# Edits to a nanobody against a Peptidase M15A domain protein

The target is the Peptidase M15A C-terminal domain-containing protein from Enterobacterales.

Target sequence: MAPTPLSAHFNKEEFACNDGCGGDFDVPPELINILEIARAAFNEPIHINSGFRCVPYNHVVGGATNSFHLKAWAADIVINNVSPKKVYDYFDQTDPDKYGVIEYDTFVHIDVRAIKYHKPLN

Starting nanobody, numbered sequentially rather than by an antibody scheme: EVQLVESGGRLVRTGGSLRLSCAASGSGFGTYVMGWFRQAPGKEREVVALINPSGSITWHADFVKGRFTISRDNAKNTVYLQMNSLKPEDTAVYYCAAISETTKKHYWGQGTQVTVSS

Modelled complex:
Amino acid sequence: MAPTPLSAHFNKEEFACNDGCGGDFDVPPELINILEIARAAFNEPIHINSGFRCVPYNHVVGGATNSFHLKAWAADIVINNVSPKKVYDYFDQTDPDKYGVIEYDTFVHIDVRAIKYHKPLN
Amino acid sequence: EVQLVESGGRLVRTGGSLRLSCAASGSGFGTYVMGWFRQAPGKEREVVALINPSGSITWHADFVKGRFTISRDNAKNTVYLQMNSLKPEDTAVYYCAAISETTKKHYWGQGTQVTVSS
Repeated sequence: MAPTPLSAHFNKEEFACNDGCGGDFDVPPELINILEIARAAFNEPIHINSGFRCVPYNHVVGGATNSFHLKAWAADIVINNVSPKKVYDYFDQTDPDKYGVIEYDTFVHIDVRAIKYHKPLN
Repeated sequence: EVQLVESGGRLVRTGGSLRLSCAASGSGFGTYVMGWFRQAPGKEREVVALINPSGSITWHADFVKGRFTISRDNAKNTVYLQMNSLKPEDTAVYYCAAISETTKKHYWGQGTQVTVSS
């Protein structure tokens, strides 16, 4: 099947639920836009570890019952050759009053929530 | 990469019990989310149960709650589905799946046929 482009560097299929359920979802253009801007700023590919999560998969991976992944408003990302701390710092500094940004040991969570929540690893 | 082989599917009567097994070979079993899916003729494949890498968190579809239990034995690289109180609507090919959250790759077994008769 041909990819479904969302932007220059992101296809819808990269955000599909990791369990292969085939559940339908819509990624907000705002999320895609901030990811494209980050990709350009780092000049490195961004890997989407997790985008949309269906309820079953979200539960089993320990996701919150109101997780933004459930409506495809969130992505867990890794940027090639860039540490999670640097990725976190980028979003924290670039959008200091917006979005959910959470640093983990091996990836960063970014979401387009209405009320800012930025949590570094330490 | 992992290879999965299901076993245990057979013909059983309504109300009967059956235990499916899925043996994994290759590396990384303890890092995968494992699942059981099923597909009846003319229907889309549907998730039956999921279990996290440690086995501490499970999920079961509402249509099997109280009847089916997923479990895993990481020492034996095996995931199980205990199926109790079987109904004719449980008739399907059951698939074992291994899911890597970090690579987004899915690994599927060949399936095992479960048939529930009245």

All structures and outcomes here are computed rather than measured, with changes in binding reflecting how a structure prediction model scores each variant's interface.

## Trial 1: T102N

Q: Binder T102, in CDR3, only grazes target N49. What happens when it becomes asparagine?

A: The ranking holds about level. N102 finds no lasting contact, so there is probably little to gain or lose in this swap. Only edits that rank better are carried forward, and the starting sequence remains the working design.

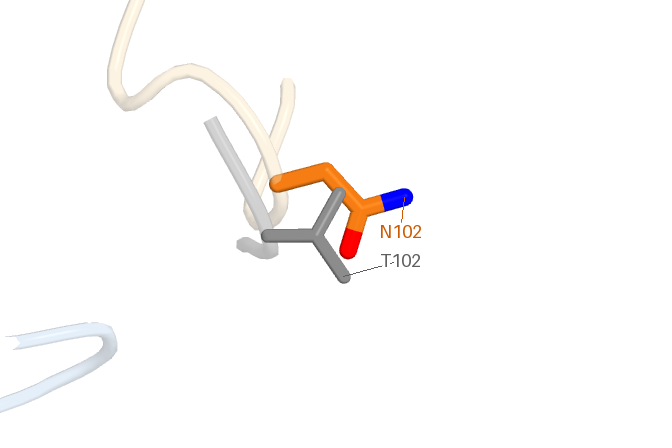
T102N is shown with the old side chain gray and the new one orange; target residues, blue in other close-ups, are too distant to appear. Dashes in these pictures mark polar contacts in a single prediction; the text goes by what most predictions agree on, which may be fewer bonds.

## Trial 2: H106Y

Q: In CDR3, binder H106 lies against target N18, D19 and G20, hydrogen bonding to the backbone of N18 and G20. How does tyrosine compare?

A: It ranks worse, and the model cannot place the binder reliably. The longer side chain may be unable to meet this loop's backbone as histidine does.

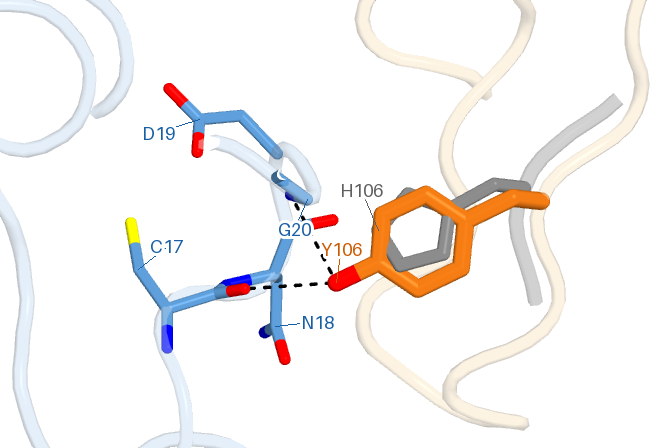
H106Y is shown beside target C17, N18, D19 and G20.

## Trial 3: W59F

Q: Binder W59, in CDR2, rests on target P56 and H59. What does the smaller ring of phenylalanine do?

A: The score hardly moves, so tryptophan stays. F59 keeps the contact with target P56 but loses H59, suggesting that an aromatic face against the proline does most of the work.

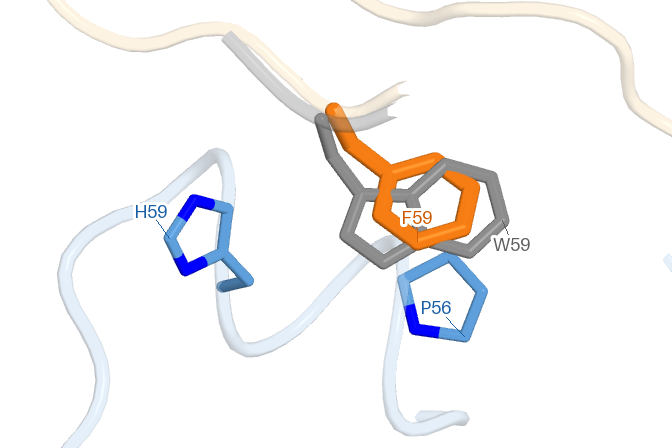
W59F appears with target P56 and H59.

## Trial 4: W59R

Q: What if arginine replaces the same tryptophan over target P56 and H59?

A: This variant is inferior by the score, and its placement is uncertain. A flexible, charged chain is probably a poor substitute for a broad ring against proline.

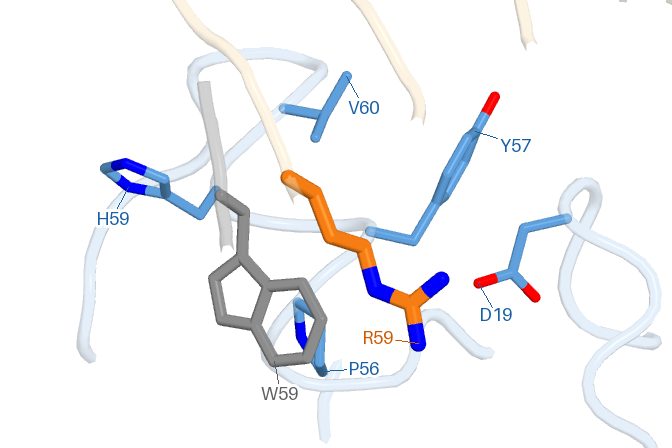
W59R is drawn among target D19, P56, Y57, H59 and V60.

## Trial 5: E101M

Q: Binder E101, in CDR3, touches and hydrogen bonds to target Y57, while sitting near the likewise negative target D76. What follows from a change to methionine?

A: The modelled interface improves greatly, and E101M enters the working design. M101 lies against target V61, and its backbone hydrogen bonds to target N18. Nearby, binder T102 settles against target N49, and binder K104 against target E14 and F15. Relief of charge repulsion, together with a new hydrophobic contact, probably outweighs the lost bond to Y57.

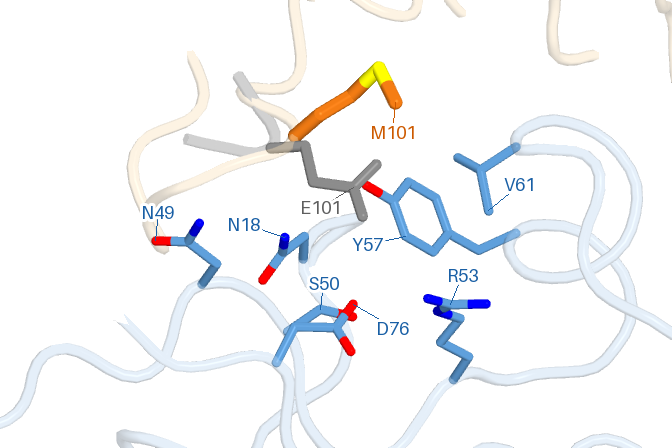
E101M is shown with target residues including N18, Y57, V61 and D76.

## Trial 6: S100T

Q: Binder S100, in CDR3, makes only glancing contact with target N18 and Y57. Does threonine's extra methyl group matter?

A: The two rank about equally, and serine stays. T100 brushes the same residues, so the methyl apparently finds nothing to fill.

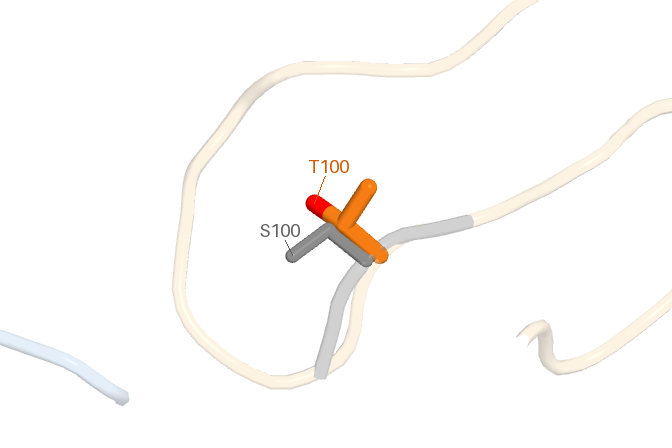
S100T is shown with no target residue near enough to draw.

## Trial 7: V33A

Q: In the working design, binder V33 of CDR1 touches target V60. What comes of trimming it to alanine?

A: The edit is computed to be strongly unfavorable, leaving no dependable model of the complex. Alanine is probably too short to maintain the hydrophobic contact with the target helix.

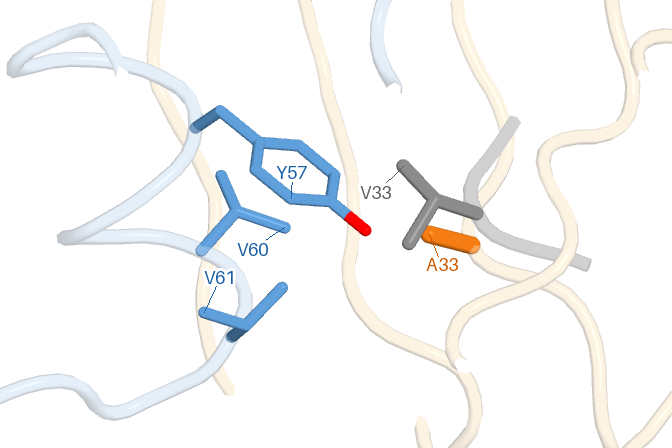
V33A appears beside target Y57, V60 and V61.

## Trial 8: W59M+K104Y

Q: Binder W59 covers target P56 and H59. Binder K104, in CDR3, runs along target E14, F15, A16 and N18, hydrogen bonding to N18 and the backbone of E14 and I48. How do methionine at 59 and tyrosine at 104 fare?

A: Together they rank far worse, and no binding arrangement is predicted with confidence. Lysine's amino group suits backbone carbonyls in a way tyrosine may not match, but the loss of the ring at 59 could also be responsible.

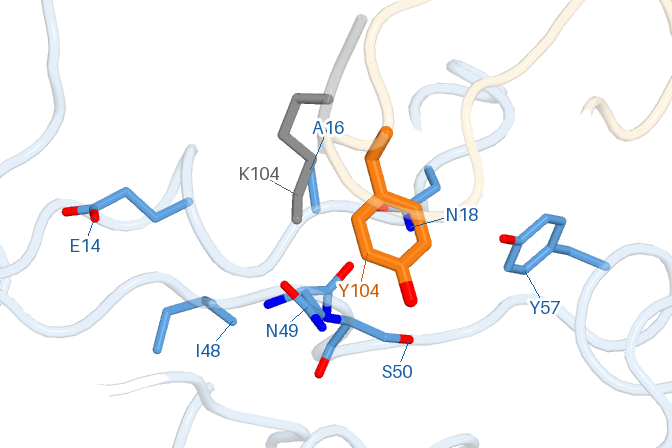
K104Y, laid onto the earlier design's pose, is shown with target residues including E14, A16, N18 and I48.

## Trial 9: T102M+K104M

Q: Binder T102 now touches target N49 and makes a backbone hydrogen bond to target H47, while binder K104 bonds to target E14, N18 and I48. What if both become methionine?

A: The modelled interface deteriorates sharply, and the binder's position becomes uncertain. Methionine resembles lysine's stem but lacks its hydrogen bonding tip. That is a plausible cause, although neither edit is tested alone.

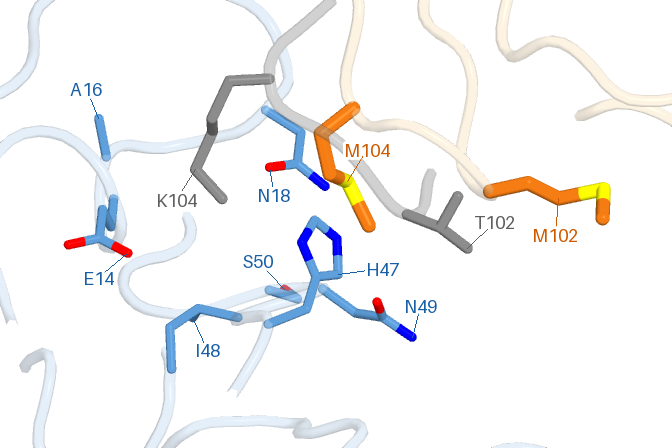
T102M+K104M is laid onto the earlier design's pose, near target E14, N18, H47, I48 and N49.

## Trial 10: I57H

Q: Binder I57, in CDR2, leans on target H59 and V60. How does histidine fare there?

A: It ranks worse. H57 only skims target V60 and loses target H59, suggesting that a flat, polar ring fits this helix less well than a branched hydrocarbon.

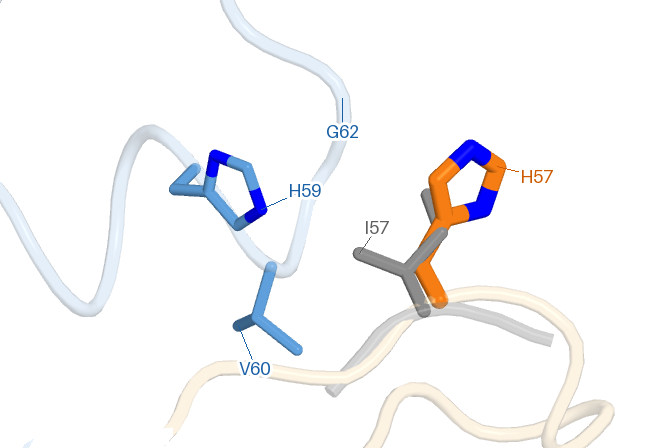
I57H is drawn with target H59, V60 and G62.

## Trial 11: L50F

Q: Binder L50, in CDR2, contacts target P56 and V60. What does phenylalanine change?

A: It is superior by the score, and L50F joins E101M in the working design. F50 keeps both contacts and also reaches target D19 and Y57. The larger ring probably fills space between the target's helix and its D19 loop.

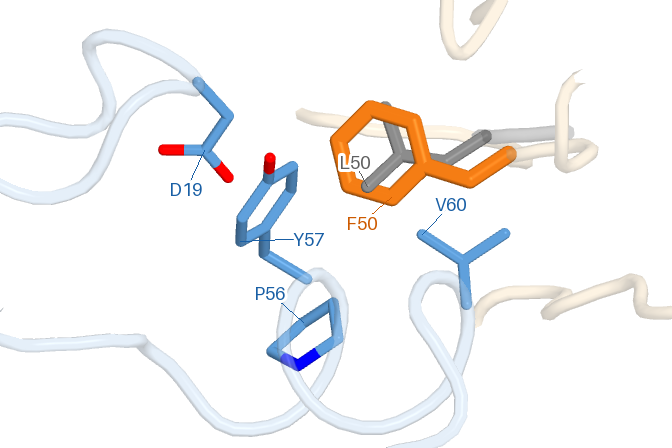
L50F is shown among target D19, P56, Y57 and V60.

## Trial 12: T102H

Q: Binder T102 sits against target N49, its backbone bonded to target H47. What is the effect of histidine?

A: The edit is computed to be unfavorable. H102 loses the bond and only brushes target N18 and N49, although binder T103 gains a backbone hydrogen bond to N18. The bulkier ring may nudge CDR3 off the target strand.

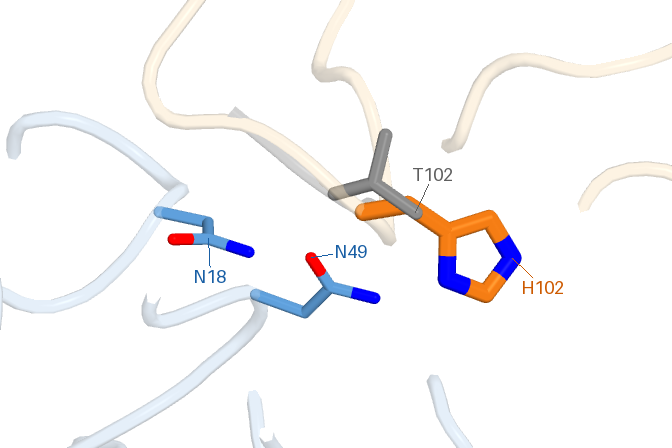
T102H appears with target N18 and N49.

## Trial 13: T103D

Q: Binder T103, in CDR3, has only faint contact with target N18 and N49. Does aspartate make a difference?

A: The ranking is essentially unchanged, and threonine stays. D103 forms a backbone hydrogen bond to target N18, a reminder that an added bond need not raise predicted affinity.

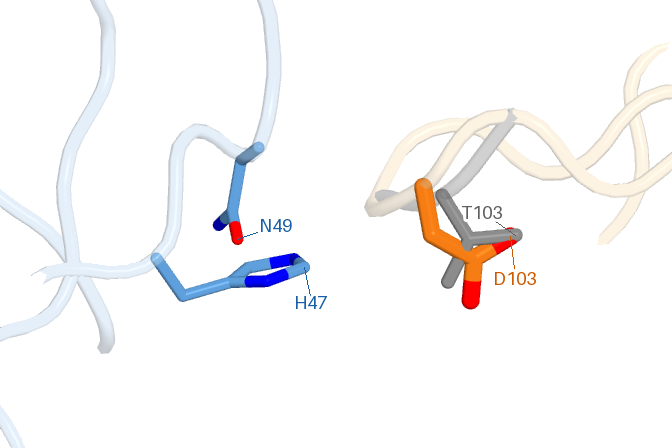
T103D is shown near target H47 and N49.

## Trial 14: W59S+M101S

Q: Binder W59 rests on target P56 and H59, and binder M101 touches target V61 and bonds through its backbone to target N18. What happens with serine at both?

A: The pair is far inferior by the score, with no trustworthy placement. Two large, mostly nonpolar side chains become small and polar, which probably removes buried surface. Their shares of the loss cannot be separated.

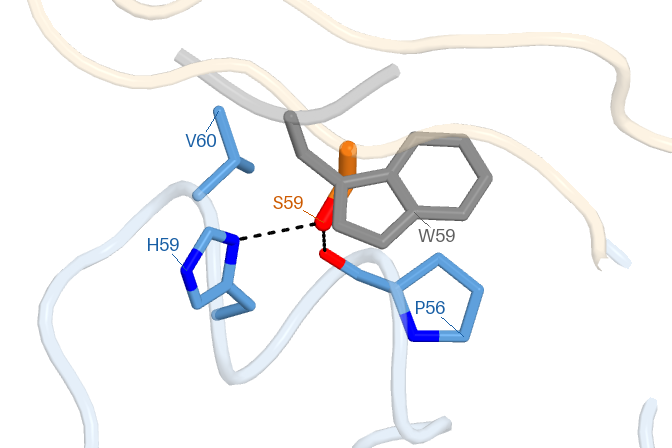
W59S is drawn beside target P56, H59 and V60.

## Trial 15: N52L+I57S

Q: In CDR2, binder N52 and I57 both touch target V60, and I57 also meets target H59. What if 52 becomes leucine and 57 serine?

A: The variant ranks far worse, and the model settles on no clear complex. Swapping which position is polar and which is hydrophobic may spoil the fit around target V60, through either edit or both.

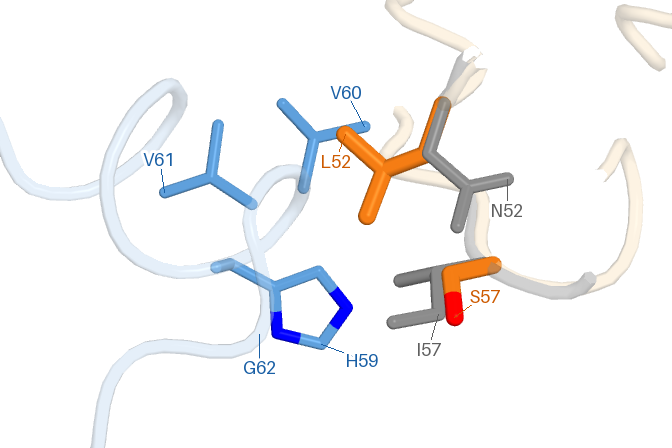
N52L+I57S is laid onto the earlier design's pose, with target H59, V60, V61 and G62.

## Trial 16: T102Q+T103Y

Q: Binder T102 engages target H47 and N49, while binder T103 lightly brushes target N18 and N49. How do glutamine at 102 and tyrosine at 103 compare?

A: The modelled interface deteriorates greatly. Q102 loses the bond to target H47 and merely grazes N18 and N49, while Y103 scarcely reaches N18. This echoes T102H and may again reflect bulk at 102, though the tyrosine could contribute.

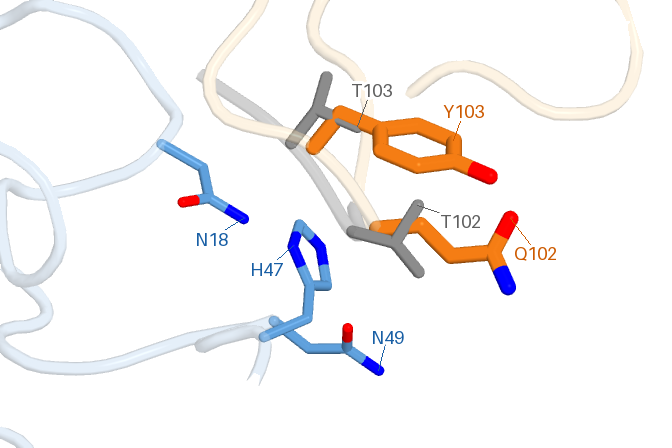
T102Q+T103Y appears with target N18, H47 and N49.

## Trial 17: N52F

Q: Binder N52 lies against the hydrophobic target V60. What does phenylalanine do here?

A: It is computed to be highly unfavorable, and the binder cannot be positioned with confidence. There may be too little room for a ring, however well its chemistry matches valine.

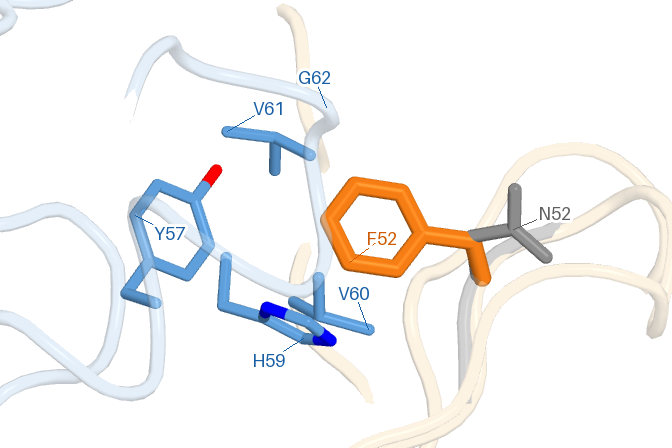
N52F is laid onto the earlier design's pose, among target Y57, H59, V60, V61 and G62.

## Trial 18: F50M

Q: Binder F50 spans target D19, P56, Y57 and V60. How does a flexible methionine compare?

A: Methionine ranks worse, so phenylalanine stays. M50 loses target Y57 but keeps the other contacts. Binder V33 and I99 now touch that tyrosine, and binder T103 gains a backbone bond to target N18, yet these do not compensate. A rigid ring seems to fill the site better than either aliphatic chain tried.

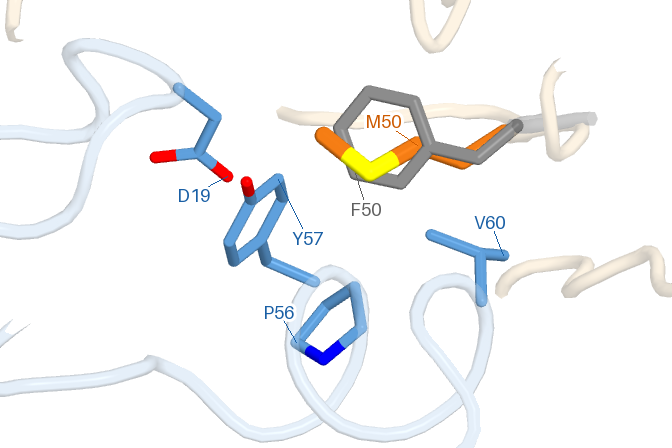
F50M is shown with target D19, P56, Y57 and V60.

## Trial 19: F50Y+H106N

Q: Binder F50 contacts target D19, P56, Y57 and V60, whereas binder H106 by now only skims target N18, D19 and G20. What results from tyrosine at 50 and asparagine at 106?

A: The modelled interface improves, and both edits enter the working design. Y50 retains the ring's contacts and adds a hydrogen bond to target D19, while N106 bonds to the backbone of target N18 and D19. Each plausibly gives this loop a polar partner, but neither can be credited alone.

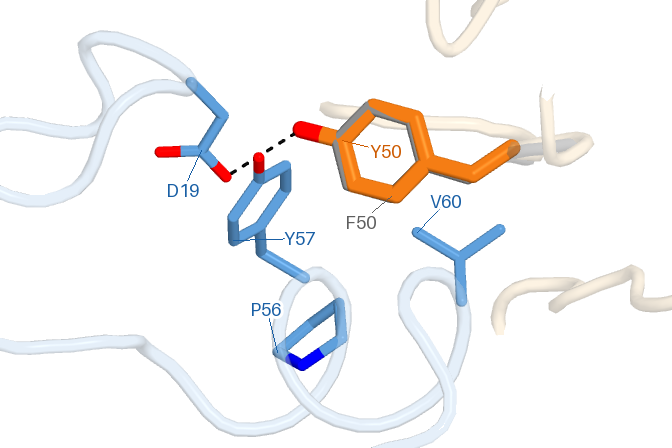
F50Y is drawn among target D19, P56, Y57 and V60.

## The design with F50Y+H106N and E101M

The best design of the series differs from the start by L50Y+E101M+H106N. It ranks far better than the start, and its interface is predicted with confidence.

Its sequence: EVQLVESGGRLVRTGGSLRLSCAASGSGFGTYVMGWFRQAPGKEREVVAYINPSGSITWHADFVKGRFTISRDNAKNTVYLQMNSLKPEDTAVYYCAAISMTTKKNYWGQGTQVTVSS

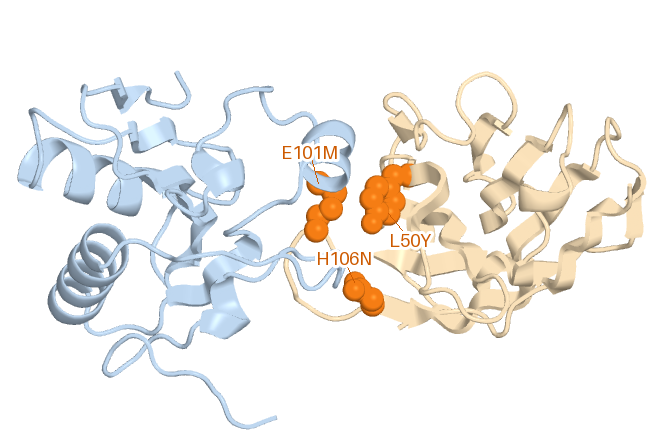
The whole final complex is shown with the target pale blue, the binder pale orange and the side chains that differ from the start as orange spheres.

## What this target wants from a binder

Along the target helix from P56 to V61, the predictions favor closely fitted, largely nonpolar side chains. Binder position 50 does best with an aromatic ring, and 59 accepts tryptophan or phenylalanine. Binder V33, N52 and I57 gather around target V60, while the backbone of binder T58 bonds to target H59. At binder 101, near the acidic target D76, methionine is strongly preferred to glutamate.

At the target's N18 and D19 loop and the neighboring helix and strand, the predictions favor hydrogen bonding partners. Binder Y50 and N106, tested only as a pair, bond to the loop, and binder I99 rests against it. Binder K104 reaches target N18 and the E14 backbone, and a compact T102 lies along target H47 and N49. Binder positions 100 and 103 tolerate the modest single edits tried.

The predictions disfavor shrinking binder V33, placing a ring at 52 or 102, or putting tyrosine at 106. They also count against histidine at 57 and arginine at 59. Every variant without K104 ranks far worse, though each carries a second edit, so keeping that lysine is the cautious choice.